# Design review: a minibinder against a bacterial carboxymuconolactone decarboxylase-like domain-containing protein

Target sequence: MLRWIARRRLAAFERAFGYDTAYMREMLDASWTGFMRFAAVAKMAQHREGVPLDAWYAAKLSATVAEDCGPCTQLVVKMAEADGVSATVLRGILEGDDRAMGPDAALAQRFTRATLAHHLEAATLRAQIIARWGERGVVSLALVIAASRVFPTVKYALGHGKTCSRIRIGNIETRPALAPVAV

Starting binder, 64 residues: RRRKLRAILEYLRDQGFDEIEDEEDAEEFIRVGKRLSDMFRHGFDPPLDVALEFALDYLEEEDD

Computed backbone of the complex, before any changes:
Amino acid sequence: MLRWIARRRLAAFERAFGYDTAYMREMLDASWTGFMRFAAVAKMAQHREGVPLDAWYAAKLSATVAEDCGPCTQLVVKMAEADGVSATVLRGILEGDDRAMGPDAALAQRFTRATLAHHLEAATLRAQIIARWGERGVVSLALVIAASRVFPTVKYALGHGKTCSRIRIGNIETRPALAPVAV
Amino acid sequence: RRRKLRAILEYLRDQGFDEIEDEEDAEEFIRVGKRLSDMFRHGFDPPLDVALEFALDYLEEEDD
């Protein structure tokens, strides 16, 4: 009974984004409770408060790229396009071009990478995030960084992983320049 | 609340959601549908989304 609602939503999501949800359907079939807890993480992954859209998507996209999931990265790009992030900013984020992405996005990307690598620079970058966007902004970035890693991690654990290669922004393709972060 | 759920059930069945057979199904449709709409972003299944929005709005009008 309940699974038909989820299957209908997954099919619609697949059509809208061109994103293969096979791993989500396998999860749904194996564990209703597990699937519903997984769905709650998606809400966490959408939390933006006090942070400019470009910076928030820089964190979201960079965290996804760090997990080396091509389809996940493509999905985040499509979400960002739908929310109005420019092709120039998105290309800058994927290619590591600070001038293209702008200073807010560049700060958020550096913060994301330093956080995931447990680099000492993270503390300095956190202070800069707080200075620009307050405590709410750093919480928002922390949540989106963590939640964005859940989807590729679960996908790989369930045997559906695909590495990142070519990413489409509008009608142009690019390849992420930043290497996945080693864990 | 039970009376509102019966009205929602009748509405959902009139819209062609034959999988929803009783008030418990209608209540689960609302709870599950709301939670899933956050995951998959709204607007991807208009008949489902419209039905869910109606049901949520109808339940929340308790003090009218």

The site was mostly helical. The target offered hydrophobic side chains near its N-terminus, including W4, I5, L10, F13 and F17, and more along the stretch from W32 to A42, with positive charges at R8, R9 and K43. The binder met this surface with helix 2, the loops on either side and the beginning of helix 3.

All structures and outcomes here came from prediction, and nothing was measured in the lab. Each mutant was built on the current lead, the best design up to that point, and compared with it.

## Helix 2 and its flanks

The first mutant, R35E/L48S, gave a predicted loss against the starting design. Binder R35 had rested on target M36 and hydrogen-bonded to its backbone, while binder L48 lay against target R8. The mutant could not be placed reliably, so its contacts were unknown. Serine may have been too small to cover the aliphatic stem of that arginine, but the two substitutions were not separated.

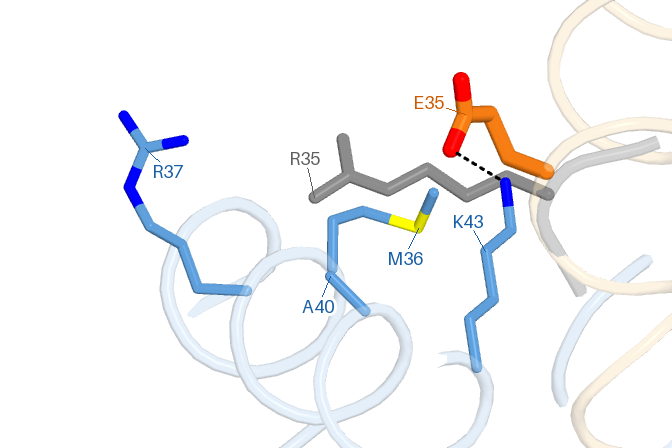
R35E is shown with the old side chain in gray, the new one in orange, and target M36, R37, A40 and K43 in blue. Throughout, dashed lines are the polar contacts of just the one model drawn; only those that persist from model to model count as bonds in the text.

With I20V/E28K, predicted affinity fell sharply. Binder I20, in the loop before helix 2, had touched target W4, and binder E28 had touched target L2. No dependable pose emerged. Valine shortened a hydrophobic side chain and lysine brought positive charge toward an arginine-rich part of the target, so either could have been responsible.

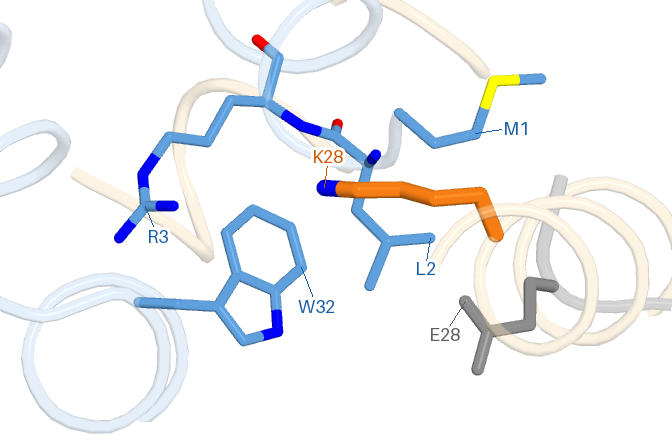
E28K is overlaid on the earlier pose, beside target M1, L2, R3 and W32.

L36R/R41Y was a predicted loss. Binder L36 had sat among target I5, A6 and F35, whereas binder R41 only grazed target R9, Q46 and D83. Burying a charge among nonpolar residues is usually costly, which made L36R a plausible cause, though the paired change and an uncertain pose left this unproven.

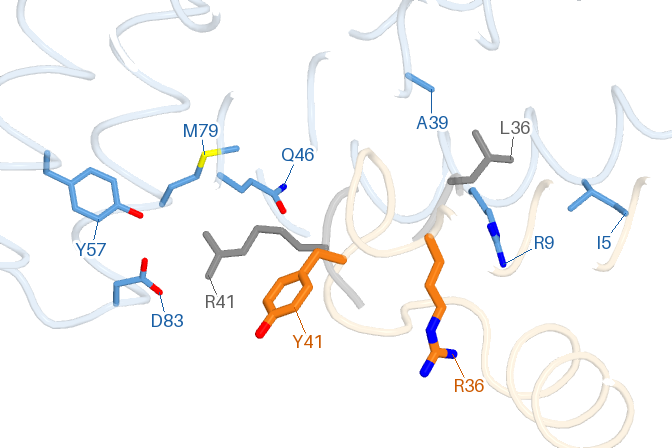
L36R and R41Y appear with target residues including I5, R9, Q46 and D83.

F40Y/F44Y brought a large predicted loss. Binder F40 had nestled among target R9, L10, F13 and F35, and binder F44 had covered target A12, F13, A16 and F17. Each tyrosine added only a hydroxyl, but these largely nonpolar surroundings may have offered neither room nor a hydrogen-bond partner. The mutant's placement was too doubtful to check this.

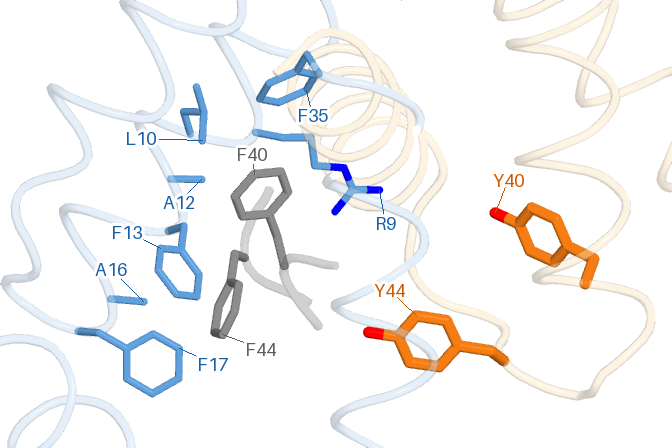
F40Y and F44Y are overlaid on the earlier pose, among target R9, L10, A12, F13, A16, F17 and F35.

Predicted affinity dropped steeply for E28K/D38E. Binder E28 had contacted target L2, and binder D38 had formed a salt bridge with target K43 and a backbone hydrogen bond to target Q46. Glutamate kept the charge at position 38 but lengthened its reach. New contacts could not be assigned. Both mutants carrying E28K fared badly, casting suspicion on the charge reversal without isolating it.

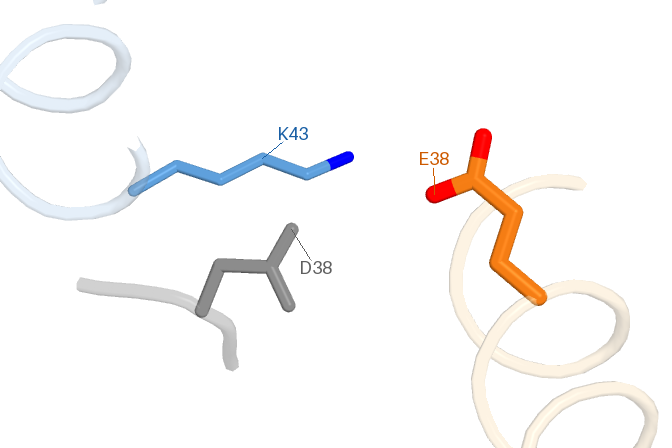
D38E is superimposed on the earlier pose, next to target K43.

D25E/F40I also produced a large predicted loss. Binder D25 had leaned on target M1, and binder F40 had filled the space by target L10 and F13. Isoleucine is hydrophobic, but its shorter, branched shape may have been a poor replacement for a flat ring. The complex was not convincingly modelled, and D25E could have contributed.

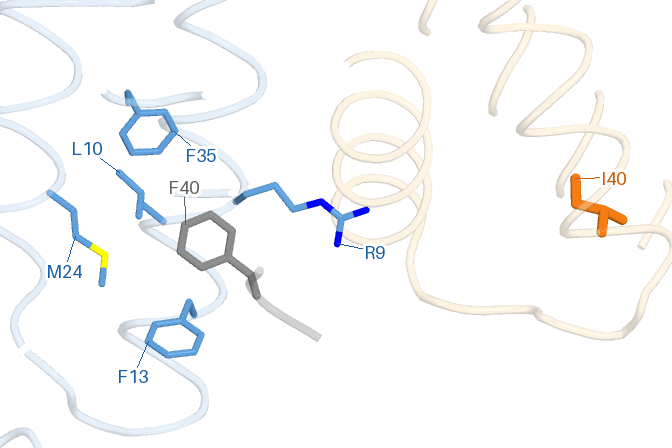
F40I is overlaid on the earlier pose, with target R9, L10, F13, M24 and F35.

## Helix 1 and the face of helix 2

Q15I alone lowered predicted affinity greatly. Binder Q15, in helix 1, had made no stable contact with the target, and the mutant had no trustworthy pose. The contacts did not explain the result.

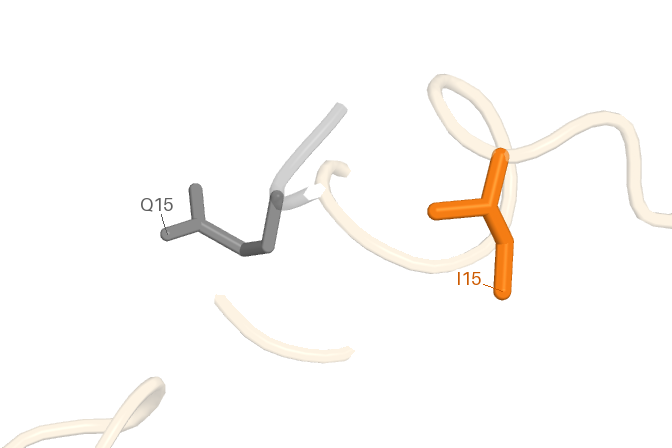
Q15I is overlaid on the earlier pose, with no target residue near enough to draw.

For L36A/R41G, the outcome was a predicted loss. Alanine removed most of the binder side chain that had reached target I5, A6 and F35, while glycine could have loosened a loop at a position only lightly touching the target. The new arrangement was uncertain. Together with L36R, this suggested a preference for leucine at binder position 36, although R41 had changed both times.

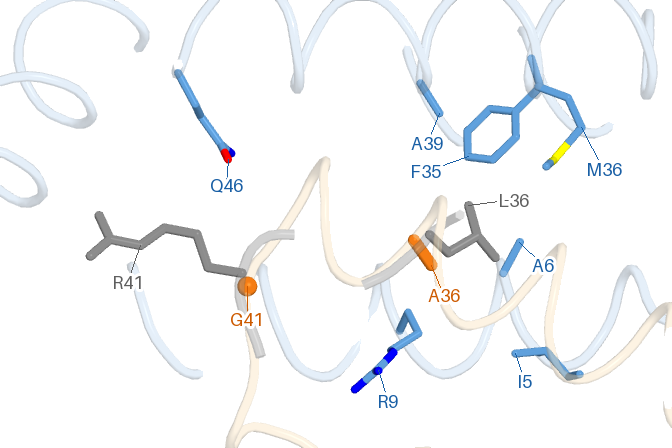
L36A and R41G appear with target I5, A6, R9, F35, M36, A39 and Q46.

Predicted affinity fell with V32A/D49E. Binder V32 had pressed against target I5 and W32, and binder D49, in helix 3, had formed a salt bridge with target R9. Less hydrophobic bulk or a displaced carboxylate could account for the fall, but no reliable structure distinguished them. The starting design remained the current lead.

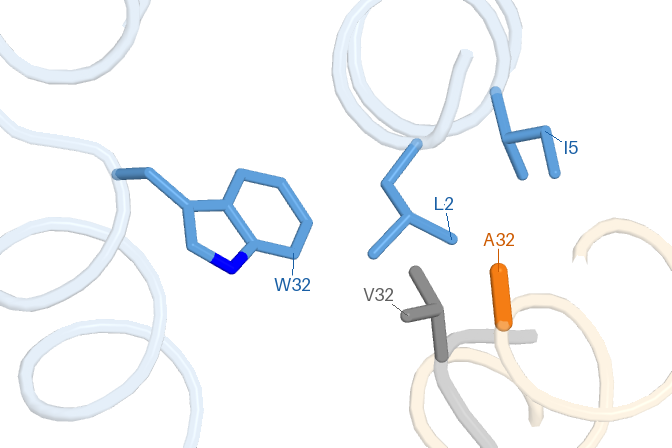
V32A is shown beside target L2, I5 and W32.

## The loops and neighbouring helices

G43A gave a predicted gain and became the current lead. Binder G43, in the loop after helix 2, had lacked any steady target contact. Alanine settled against target A12 and F13, and its backbone hydrogen-bonded to target R9. The methyl group probably filled a small gap and may have stiffened the loop. The gain came even though binder L36 lost its packing with target F35, and binder D38 its packing with target K43.

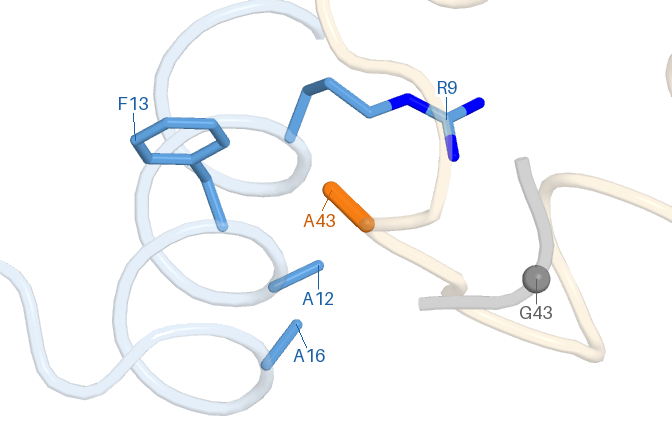
G43A is shown with the old binder overlaid on the new pose, near target R9, A12, F13 and A16.

With D18P/G33N, predicted affinity rose, and both substitutions were carried forward alongside A43. Binder D18 had made no lasting contact, but proline lay against target W4, a favorable kind of ring-to-ring pairing. Binder G33 had only brushed target I5, whereas asparagine packed against it and hydrogen-bonded to target R9. Elsewhere, binder L48 gained contact with target W4 and R9, while binder I20 lost its contact with that tryptophan. Both substitutions added interactions, so neither could take sole credit.

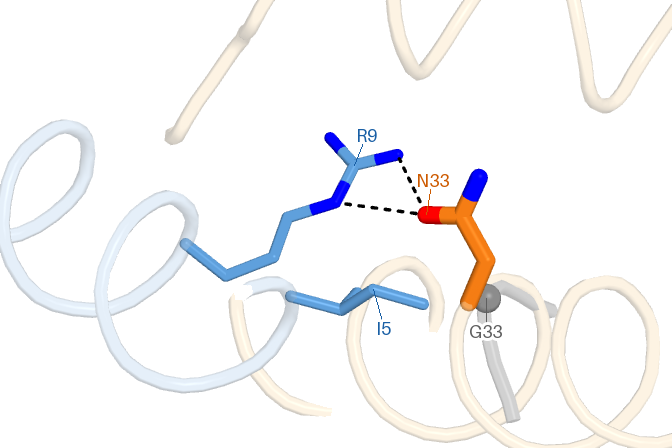
G33N appears with target I5 and R9.

Q15I, now made on this lead, again caused a large predicted loss. Neither glutamine nor isoleucine held a steady target contact. Binder P18 came away from target W4, while binder M39 gained packing with target F38. Losses on two backgrounds suggested an indirect role for binder Q15, perhaps in shaping the loop after helix 1.

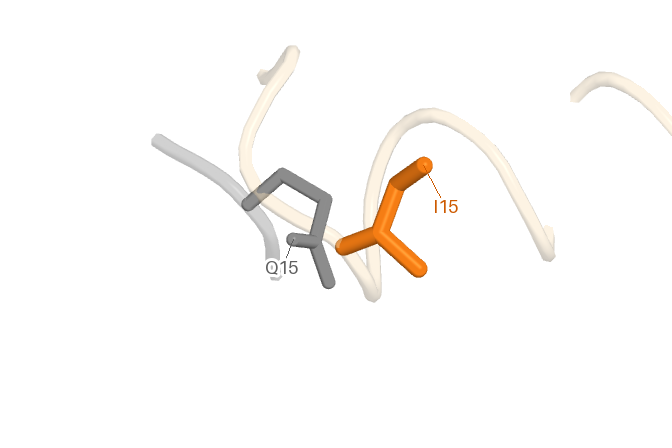
Q15I is shown with no target residue close enough to be drawn.

L56E left predicted affinity about the same and was not kept. This helix 3 position had no stable target contact with either side chain, which may explain why it tolerated an acid in place of a hydrophobe.

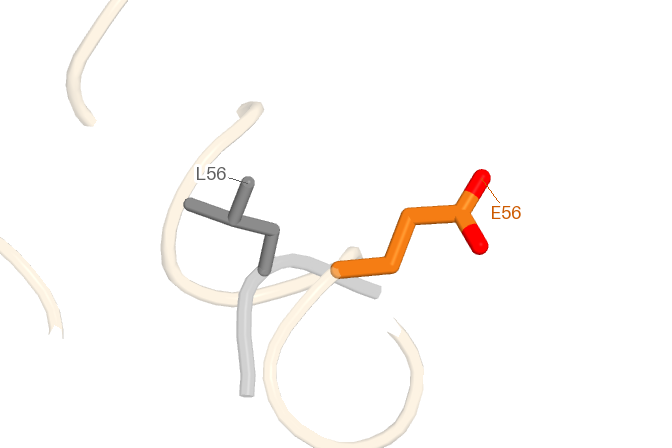
L56E is shown with no target residue within drawing range.

A large predicted loss followed N33G/P47A. Returning to glycine removed the binder side chain that had met target I5 and hydrogen-bonded to target R9. Binder P47 had scarcely reached target R8, but proline may have helped define the start of helix 3. The pose was unreliable, and the result was consistent with a useful N33 without proving it.

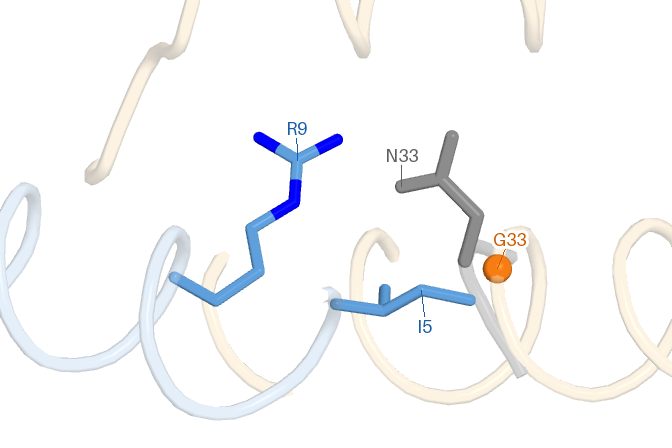
N33G is shown next to target I5 and R9.

R41N/H42Q sent predicted affinity far down. In the current lead, binder R41 had packed and hydrogen-bonded with target Q46, and binder H42 had touched target F17 and hydrogen-bonded to target D83. The replacement amides could still form hydrogen bonds, but lacked arginine's length and histidine's ring. Reach and shape may therefore have mattered, though the mutant could not be positioned with confidence.

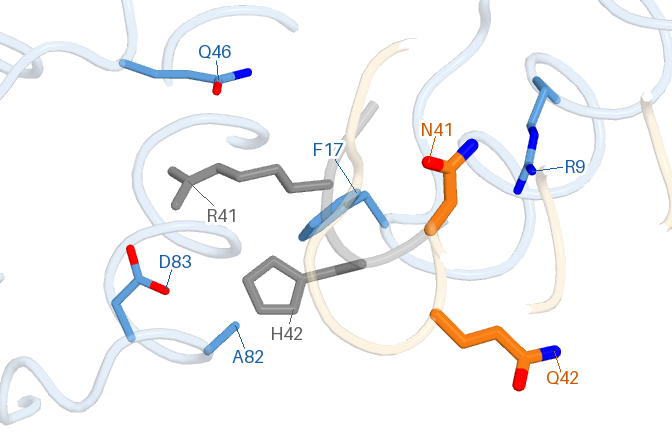
R41N and H42Q are overlaid on the earlier pose, with target R9, F17, Q46, A82 and D83.

L48M, on its own, was a large predicted loss. Binder L48 had fitted against target W4, R8 and R9, and no credible pose showed where methionine went. Since the side chain stayed hydrophobic, leucine's compact, branched shape seemed important, an inference that also fitted the earlier loss involving L48S.

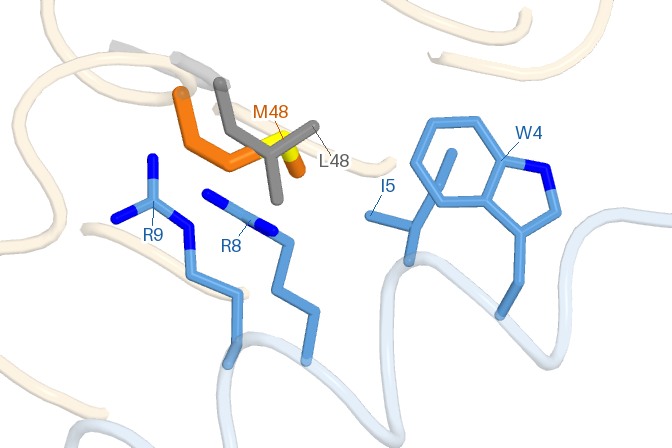
L48M appears among target W4, I5, R8 and R9.

Predicted affinity fell heavily with E28H/A43S. Binder E28 had lain against target L2, and binder A43 against target A12 and F13. Serine introduced a hydroxyl at a nonpolar contact, while histidine, like lysine before it, removed the negative charge at position 28. Either was a possible cause, and the new contacts remained unresolved.

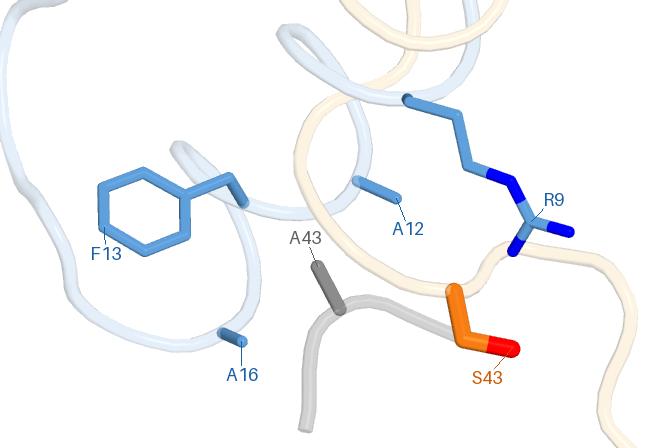
A43S is superimposed on the earlier pose, beside target R9, A12, F13 and A16.

D14E/R35E delivered a large predicted gain, and both substitutions were kept. Binder position 14 had no steady target contact before or after, and E35 rested on target M36 as arginine had. Nearby, binder D38 gained packing with target A42, and binder M39 with target M24 and F38. Binder L36 lost contact with target I5, and binder M39 lost a backbone hydrogen bond to target Q46.

Contacts at the substituted positions did not explain the gain. An acid at position 35 may have better suited the positively charged site, but D14E could not be discounted. R35E had earlier lost in combination with L48S, which pointed toward L48S as that mutant's problem, although the backgrounds differed.

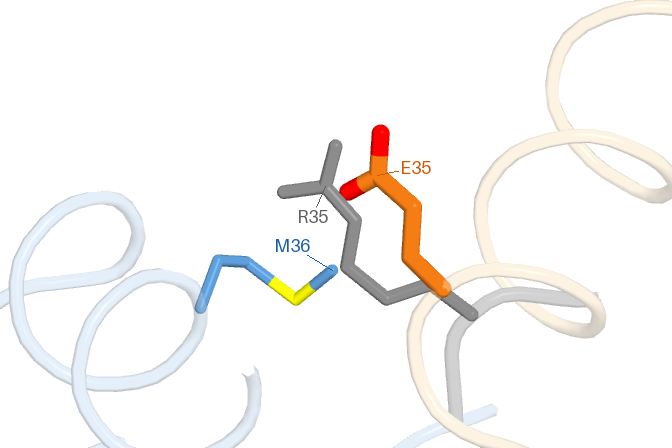
R35E is shown with target M36.

## The whole interface

The best design carried D14E/D18P/G33N/R35E/G43A. Its predicted affinity was far above that of the start, and its interface was modelled with confidence.

Final sequence: RRRKLRAILEYLREQGFPEIEDEEDAEEFIRVNKELSDMFRHAFDPPLDVALEFALDYLEEEDD

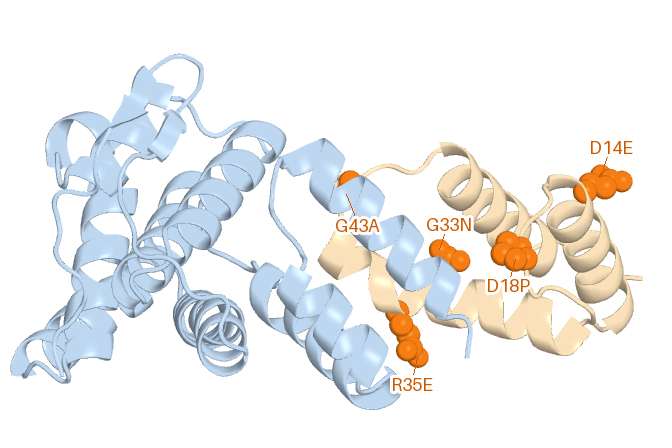
The final complex is shown with the target in pale blue, the binder in pale orange and the side chains that differ from the start as orange spheres.

The predictions favored a hydrophobic face on binder helix 2, with F29 and V32 against target I5, L36 against target A6 and M36, M39 against target M24 and F38, and F40 against target L10 and F13. The preceding binder loop, including P18, gathered around target W4. In the following loop, a small nonpolar alanine at position 43 suited target A12 and F13, the only gain traced to a single substitution. Binder position 48 did best with leucine against target W4, R8 and R9.

Around that core, the favored design paired binder acids D38, D45 and D49 with target K43, R8 and R9, respectively, and carried glutamate at 14, 28 and 35. Binder N33 supplied a hydrogen bond to target R9, binder R41 reached target Q46 and D83, and binder H42 bridged target F17 and D83.

The predictions argued most directly against Q15I and L48M in the binder. With less certainty, because the substitutions came in pairs, they disfavored hydroxyls at 40, 43 or 44, isoleucine at 40, smaller side chains at 20, 32, 33 or 36, arginine at 36, longer acids at 38 or 49, and replacing E28, R41 or H42. Similar chemistry was often not enough to preserve predicted affinity when a side chain's shape changed.